# Fitting a helical minibinder to a bacterial MPN domain

The binder covers a broad, mostly helical surface of a bacterial MPN domain-containing protein, where aromatic and aliphatic side chains lie among histidines and charged residues. It is an 84-residue minibinder that meets this surface mainly through its first and third helices. All structures here, and every gain or loss in affinity, are computed estimates rather than measurements.

Target: MSLVWISESVMRELCTEADRAYPLETGGVLAGYVADNGEPVVRAVVGPGPEAVHNRHRFTPDHAWQCRQLDILFSESSGASTYVGDWHTHPDGLPQMSWLDRRTLRSIARHRDAGVARPLMLIGGGSIGEWDWVGHRYRGARLFGLLSESDEVETRTF

Starting binder: MLTKEEKKRLKAEKIAILFSNMARKFLSLLQLKNNGEEDENADDEEVKELVKIVSIEDDDAIDKAIQKLYKRAMKKHKYLFGDN

The predicted pose of the binder on its target:
């Protein structure tokens, strides 16, 4: 059984940023660790950044700002925090993977220098005060489409 | 004070973010072209050039384009990684 653990503070931050940007897309980075049993534990969220460009169906984050936030998180956690995945919203839409989402997740998983073989993509669908968050985790390339490249994962708060 | 191993992990995290951003940037514009649309707000000339020549059906070409953009971004933002 594949689970993802998301802290209550992260969930609040996700919903706050999603509300703020609505009806435009927003997103960012999820940080935490992967437990010994393979389950991601999300303890921090990094938002889009002040110079992000938001649109109804896509956004471009402020990566320099995001990197500076990672410096802070890494220091505050004494080096325990690590990248576990991405998050974004589908305003007035469903928390399901688009072609863009699937292809992006595959690209992250296959990038050797990042070292994240099974990244998480957390997608929030809905509107102000009514976000449905669904996690998707890269499974791996499967021979000739026998299985999808990603799985929906059960999220649990703590 | 970060250890050598901690610095390596932090660098990998920044790489993941940069690569994800470049992948999403390229793929979103490629999808628009495939749908017969243009993003008049796109101002990155290298991305525009790569989008013109890469077919959405050619996974290898897509991967190469993203890698090229990522390498350019790594060079441009070298100061974020603490390497020289």

Substitutions are always in the binder. Each variant is made from, and compared with, the working design, the best one so far.

## 1. N21H and L27I

What do N21H and L27I, both in helix 1, do to the starting design?

Result: Predicted affinity is much lower, and the variant has no reliable pose. In the working design, N21 touches target P61 and hydrogen-bonds to Q66, while L27 lies against target W99, L100, R103 and T104. A bulkier ring or an isoleucine branched near the backbone may fit poorly, but their effects cannot be separated.

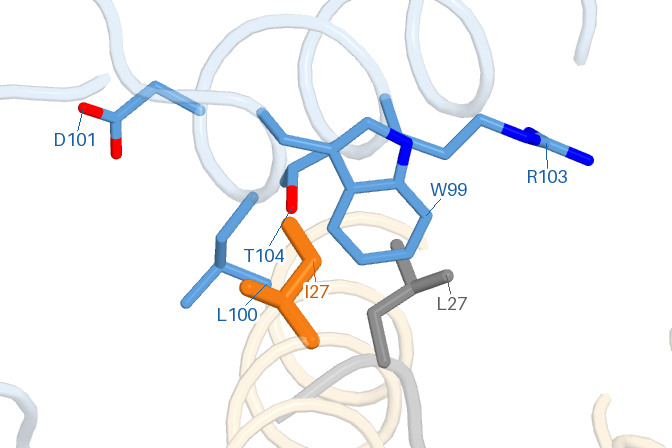
L27I laid onto the earlier pose near target W99, L100, R103 and T104, with the old side chain gray, the new one orange and target residues blue. Dashes in these pictures mark polar contacts in a single prediction; the discussion ignores those that don't recur across predictions.

## 2. E13S, I15V and F19K

How does helix 1 respond to E13S, I15V and F19K?

Result: Predicted affinity is lower, and the binder shifts. S13 keeps the hydrogen bond to the backbone of target Y83 but loses those to T82. V15 trades target D113 for H111. K19 retains the phenylalanine's neighbors, target S107, I108 and H111, and bonds to S107, though its charge may be unwelcome beside I108.

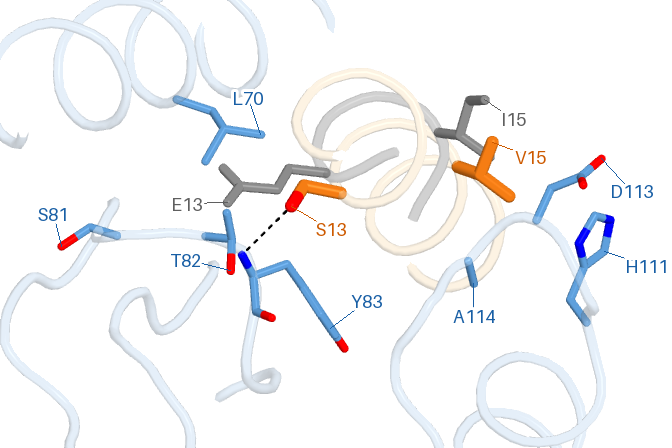
E13S and I15V with target T82, Y83, H111, D113 and A114.

## 3. N21D and Q31E

What happens when N21D and Q31E turn two helix 1 amides into acids?

Result: The pair gives much lower predicted affinity, with no dependable placement. N21 bonds to target Q66, and Q31 rests on target W99. The acids have similar shapes but cannot normally donate hydrogen bonds and cost more to remove from water, which may explain the drop.

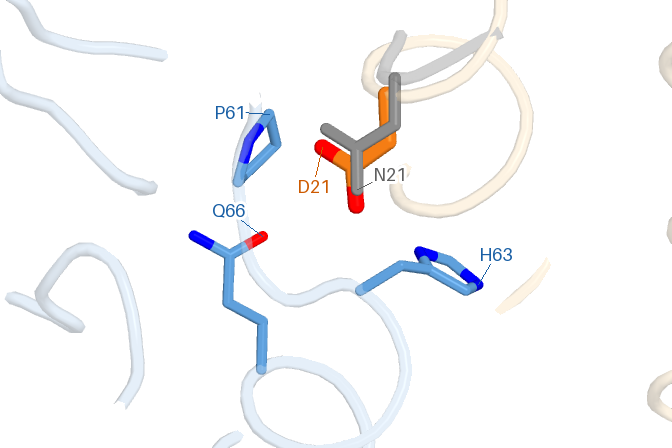
N21D with target P61, H63 and Q66.

## 4. S20K and R24Y

How do S20K and R24Y fare in the middle of helix 1?

Result: Predicted affinity is far lower. S20's hydrogen bond to target D86 gives way to one from K20 to H88. Where R24 only grazes the target, Y24 contacts E25, F59, P61 and H88 and bonds to the W87 backbone. The binder moves, however, and its R9 and E13 leave target F74, suggesting that local gains disturb the wider fit.

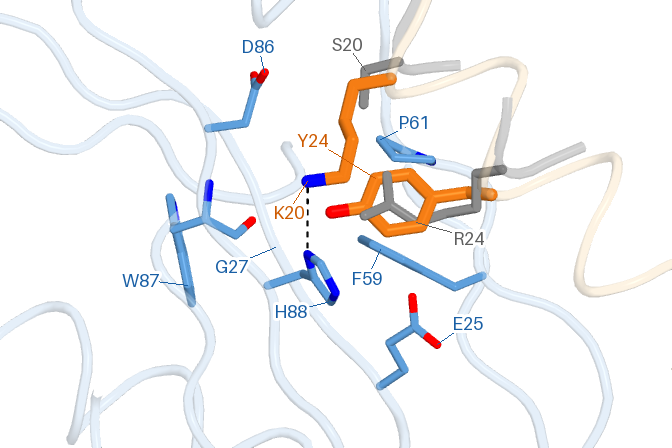
S20K and R24Y near target F59, P61, D86, W87 and H88, with the old binder laid onto the new pose.

## 5. L2F, E13Q and R24N

What follows from L2F in the opening loop, with E13Q and R24N in helix 1?

Result: Predicted affinity is much lower, and the arrangement is uncertain. In the working design, L2 and E13 both touch target F74, and R24 makes little contact. Altering two partners of one ring could unsettle that end of the interface.

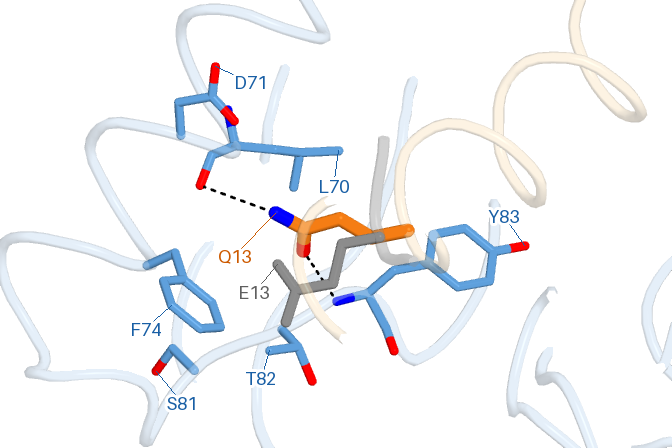
E13Q with target L70, F74, T82 and Y83.

## 6. E13Q and Q31E

What if E13Q and Q31E exchange an acid and an amide along helix 1?

Result: This variant has far lower predicted affinity. Q13 bonds to the backbone of target L70 and Y83 but gives up T82 and F74. E31 leaves target W99 for H57 and R58. Binder L2 and L27 also lose F74 and W99, respectively, so weaker coverage of both aromatics is a plausible cause.

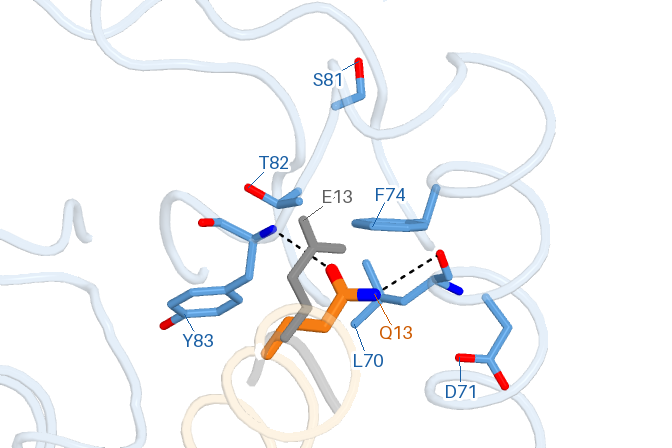
E13Q among target L70, F74, T82 and Y83.

## 7. L27F and Y70I

What comes of L27F in helix 1 together with Y70I in helix 3?

Result: Predicted affinity is lower. F27 touches the same target residues as leucine, W99, L100, R103 and T104, so the ring finds no new partner. I70 loses the tyrosine's contact with target H111, and binder D59 loses a hydrogen bond to R103. A looser helix 3 may contribute.

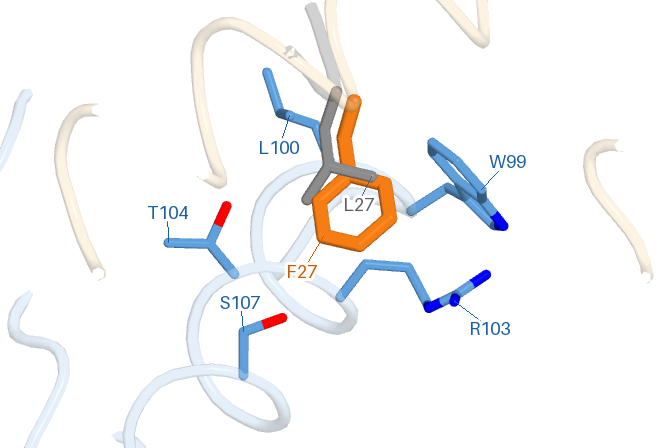
L27F with target W99, L100, R103 and T104.

## 8. L2F, F19I and R24K

How does the binder take L2F in the loop plus F19I and R24K in helix 1?

Result: Predicted affinity ends up much lower. F2 adds target S75 to F74, I19 keeps target S107, I108 and H111, and K24 forms a salt bridge with target D86. Yet the binder shifts, and its E13, S20 and L27 lose F74, I108 and W99, respectively. Those losses may outweigh the new charge pair.

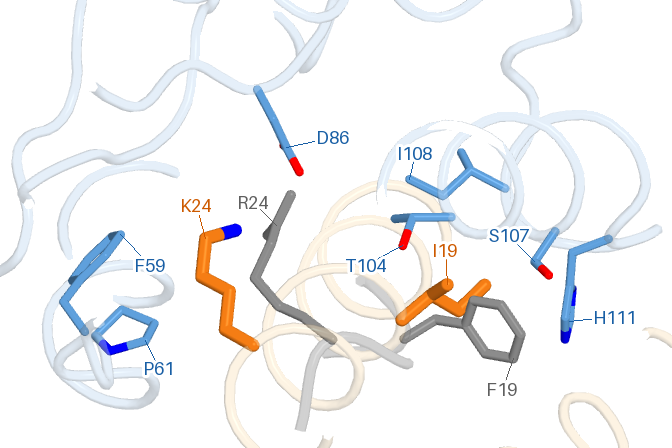
F19I and R24K with target F59, P61, D86, S107, I108 and H111.

## 9. K14I, S28A and D63Y

What is the effect of K14I and S28A in helix 1 with D63Y in helix 3?

Result: Predicted affinity is far lower, with no trustworthy pose. S28 has little contact to lose, but K14 forms a salt bridge with target D71, and binder D63 forms one with target R103. Neither uncharged replacement can keep its bridge, a likely cost.

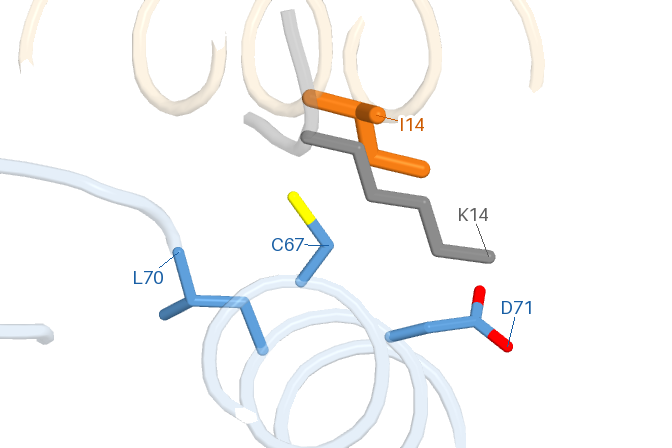
K14I with target C67, L70 and D71.

## 10. I17Q and L27F

How does helix 1 fare with I17Q and L27F?

Result: Much lower predicted affinity comes with an unresolved pose. I17 sits against target V29, Q66 and L70, a largely nonpolar spot that probably suits an amide poorly. L27F, beside target W99, also appears in variant 7, which falls less, but the differing companions prevent firm attribution.

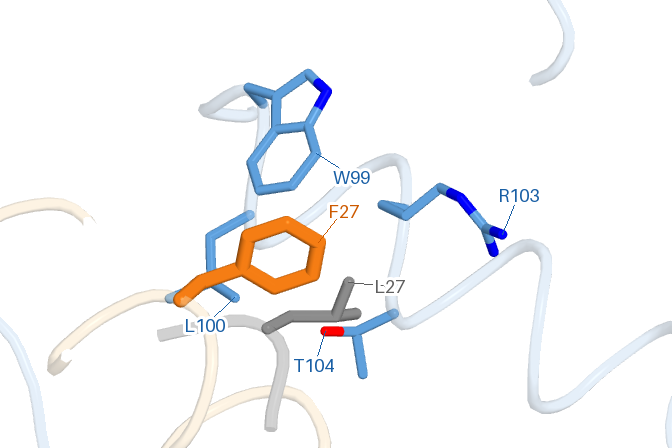
L27F laid onto the earlier pose near target W99, L100, R103 and T104.

## 11. I15T and F19V

What do I15T and F19V, one turn apart in helix 1, achieve?

Result: Predicted affinity is higher, and this variant becomes the working design. T15 keeps target D113 and A114 and adds H111, a partly polar setting that may suit its hydroxyl. V19 reaches target S107, I108 and H111 with less bulk than phenylalanine. Binder R24 and Q67 gain hydrogen bonds to target H88 and H111, respectively. The pair may seat better, though size alone is no explanation, since variant 2 also trims position 15.

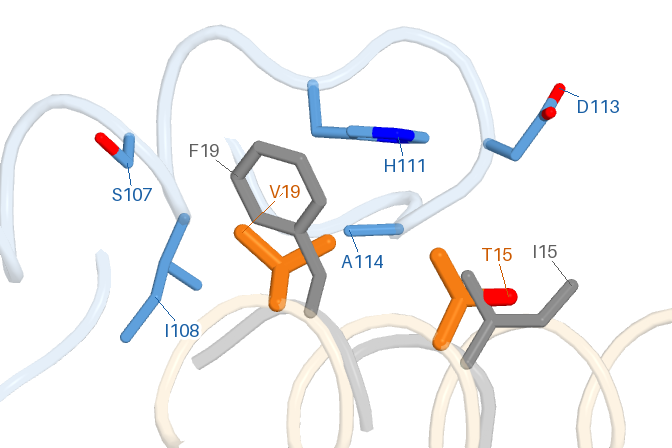
I15T and F19V with target S107, I108, H111, D113 and A114.

## 12. I62V and D63I

What happens with the neighboring helix 3 substitutions I62V and D63I?

Result: Predicted affinity is much lower, and no convincing pose emerges. Both original residues engage target R103, I62 by packing and D63 through a salt bridge. Valine has less reach and isoleucine no charge. As in variant 9, removing the acid may leave the arginine less well compensated.

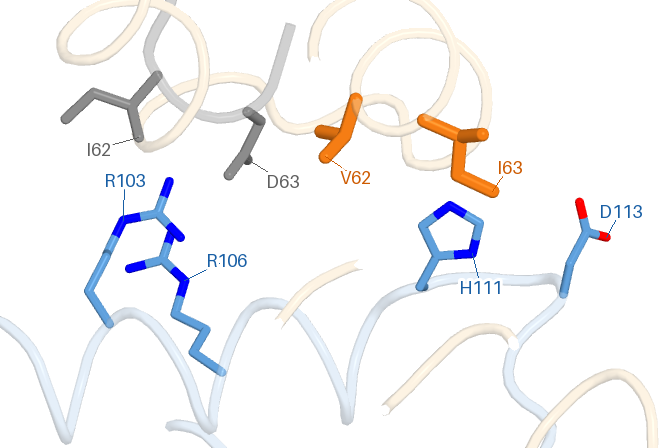
I62V and D63I laid onto the earlier pose near target R103 and R106.

## 13. E13R, L30Y and I56L

What do E13R and L30Y in helix 1 do alongside the loop substitution I56L?

Result: Predicted affinity is far lower, and the binder repositions. R13 replaces the hydrogen bond to target Y83 with bonds to the A114 and G115 backbone. Y30 touches target L100, whereas L30 brushes W99, and L56 loses the isoleucine's contact with W99. The long arginine and the less covered tryptophan are both possible causes.

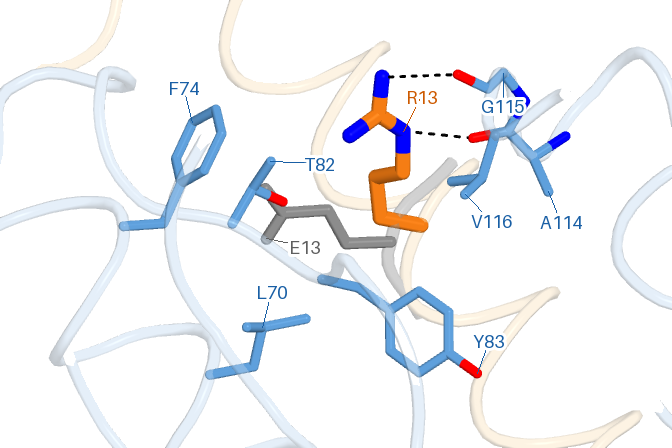
E13R with target T82, Y83, A114, G115 and V116.

## 14. A16I, Q67T and L80M

How does A16I in helix 1 combine with Q67T and L80M in helix 3?

Result: The combination has much lower predicted affinity. I16 extends beyond target Y83 to I108, H111 and A114, and the pose changes, perhaps to make room. T67 loses the hydrogen bond to target H111, and M80 loses the leucine's packing on target A64 and C67.

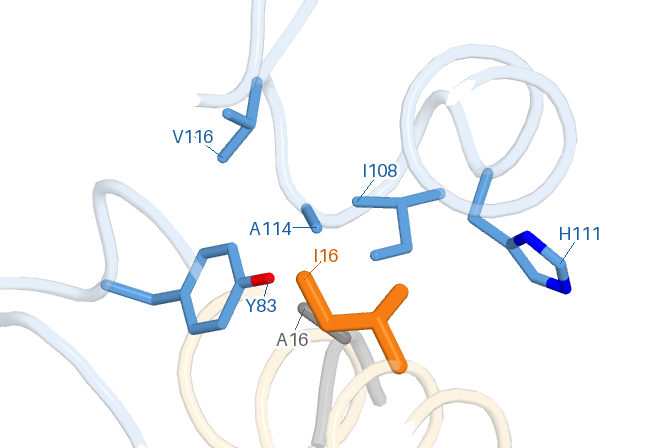
A16I with target Y83, I108, H111 and A114.

## 15. E13A, Q67E and A73E

What results from E13A in helix 1 with Q67E and A73E in helix 3?

Result: Predicted affinity is higher, so all three substitutions join the working design. A13 gives up the bond to target Y83 and scarcely touches the surface, perhaps avoiding the cost of burying an acid. E67 keeps the hydrogen bond to target H111. E73 reaches and bonds to target H63, where alanine has no lasting contact. Carboxylates are good partners for histidine, but no single substitution can take the credit.

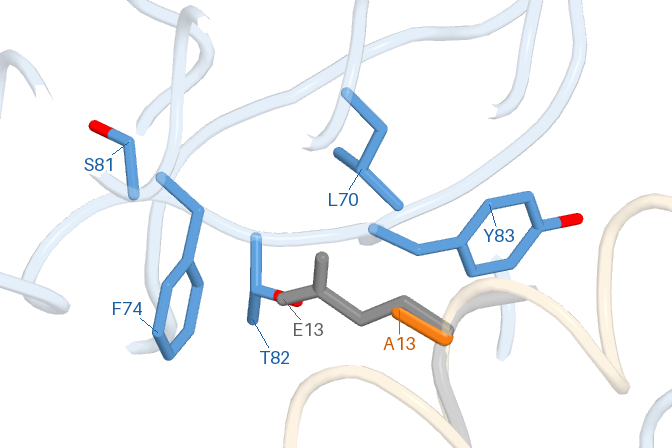
E13A with target L70, T82 and Y83.

## 16. A16Y and I17L

How do the adjacent helix 1 substitutions A16Y and I17L fare?

Result: Predicted affinity is far lower, and the placement is unreliable. A16 faces target Y83, and I17 now nestles among target V29, H63, Q66, C67, L70 and Y83. Tyrosine may crowd position 16, as isoleucine may in variant 14, while leucine's different branching could spoil a close fit.

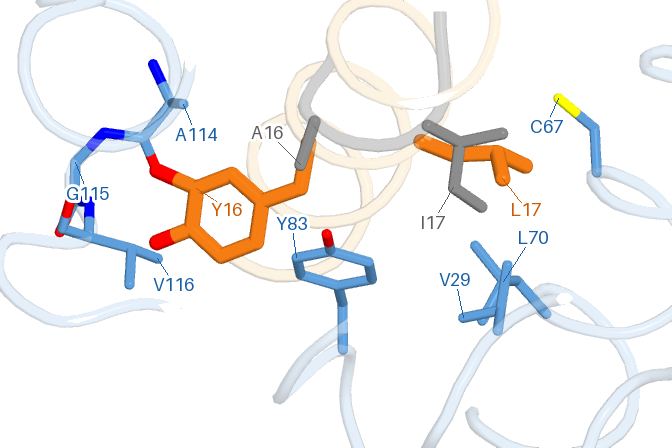
A16Y and I17L with target V29, C67, L70 and Y83.

## 17. A13L and L18K

What do A13L and L18K do in helix 1?

Result: Predicted affinity is much lower. L13 fills out the alanine's faint contacts with target L70, T82 and Y83, and K18 touches target H63 as leucine does. Binder L10, A12 and N21 lose target L70, A114 and P61, respectively. Bulk or charge may nudge the helix, but the contacts do not settle the cause.

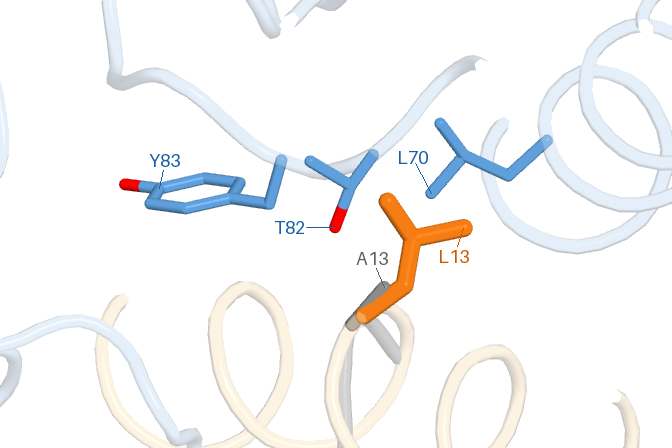
A13L with target L70, T82 and Y83.

## What this target wants

The best design is variant 15, carrying E13A, I15T, F19V, Q67E and A73E. Its predicted affinity is much higher than that of the starting design, and its interface is modelled with confidence.

Final binder: MLTKEEKKRLKAAKTAILVSNMARKFLSLLQLKNNGEEDENADDEEVKELVKIVSIEDDDAIDKAIEKLYKREMKKHKYLFGDN

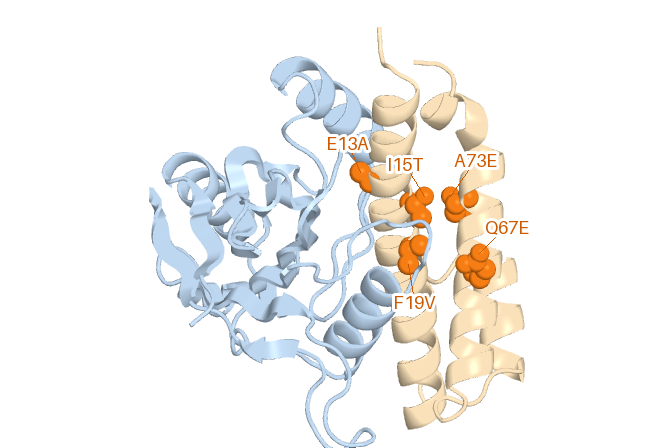
The final complex, with the target pale blue, the binder pale orange and side chains that differ from the start as orange spheres.

Along helix 1, the predictions favor nonpolar residues at binder L10, I17 and L27, covering target F74, L70 and W99, with L18 against target H63 and neutral Q31 beside W99. They favor compact residues at A13, T15, A16, V19 and S20, and keeping the amide of N21 near target P61 and H63.

They also favor complementary charges: binder K14 for target D71, R24 for D101, D39 for R58, and D59 and D63 for R103. On helix 3, binder E67 and Y70 meet target H111, while E73 meets H63.

The predictions disfavor variants that add bulk at binder positions 16 or 20, remove the salt bridges at 14 or 63, or gain local contacts while pulling away from target F74 and W99. Because every variant combines substitutions, these preferences for individual positions remain inferences.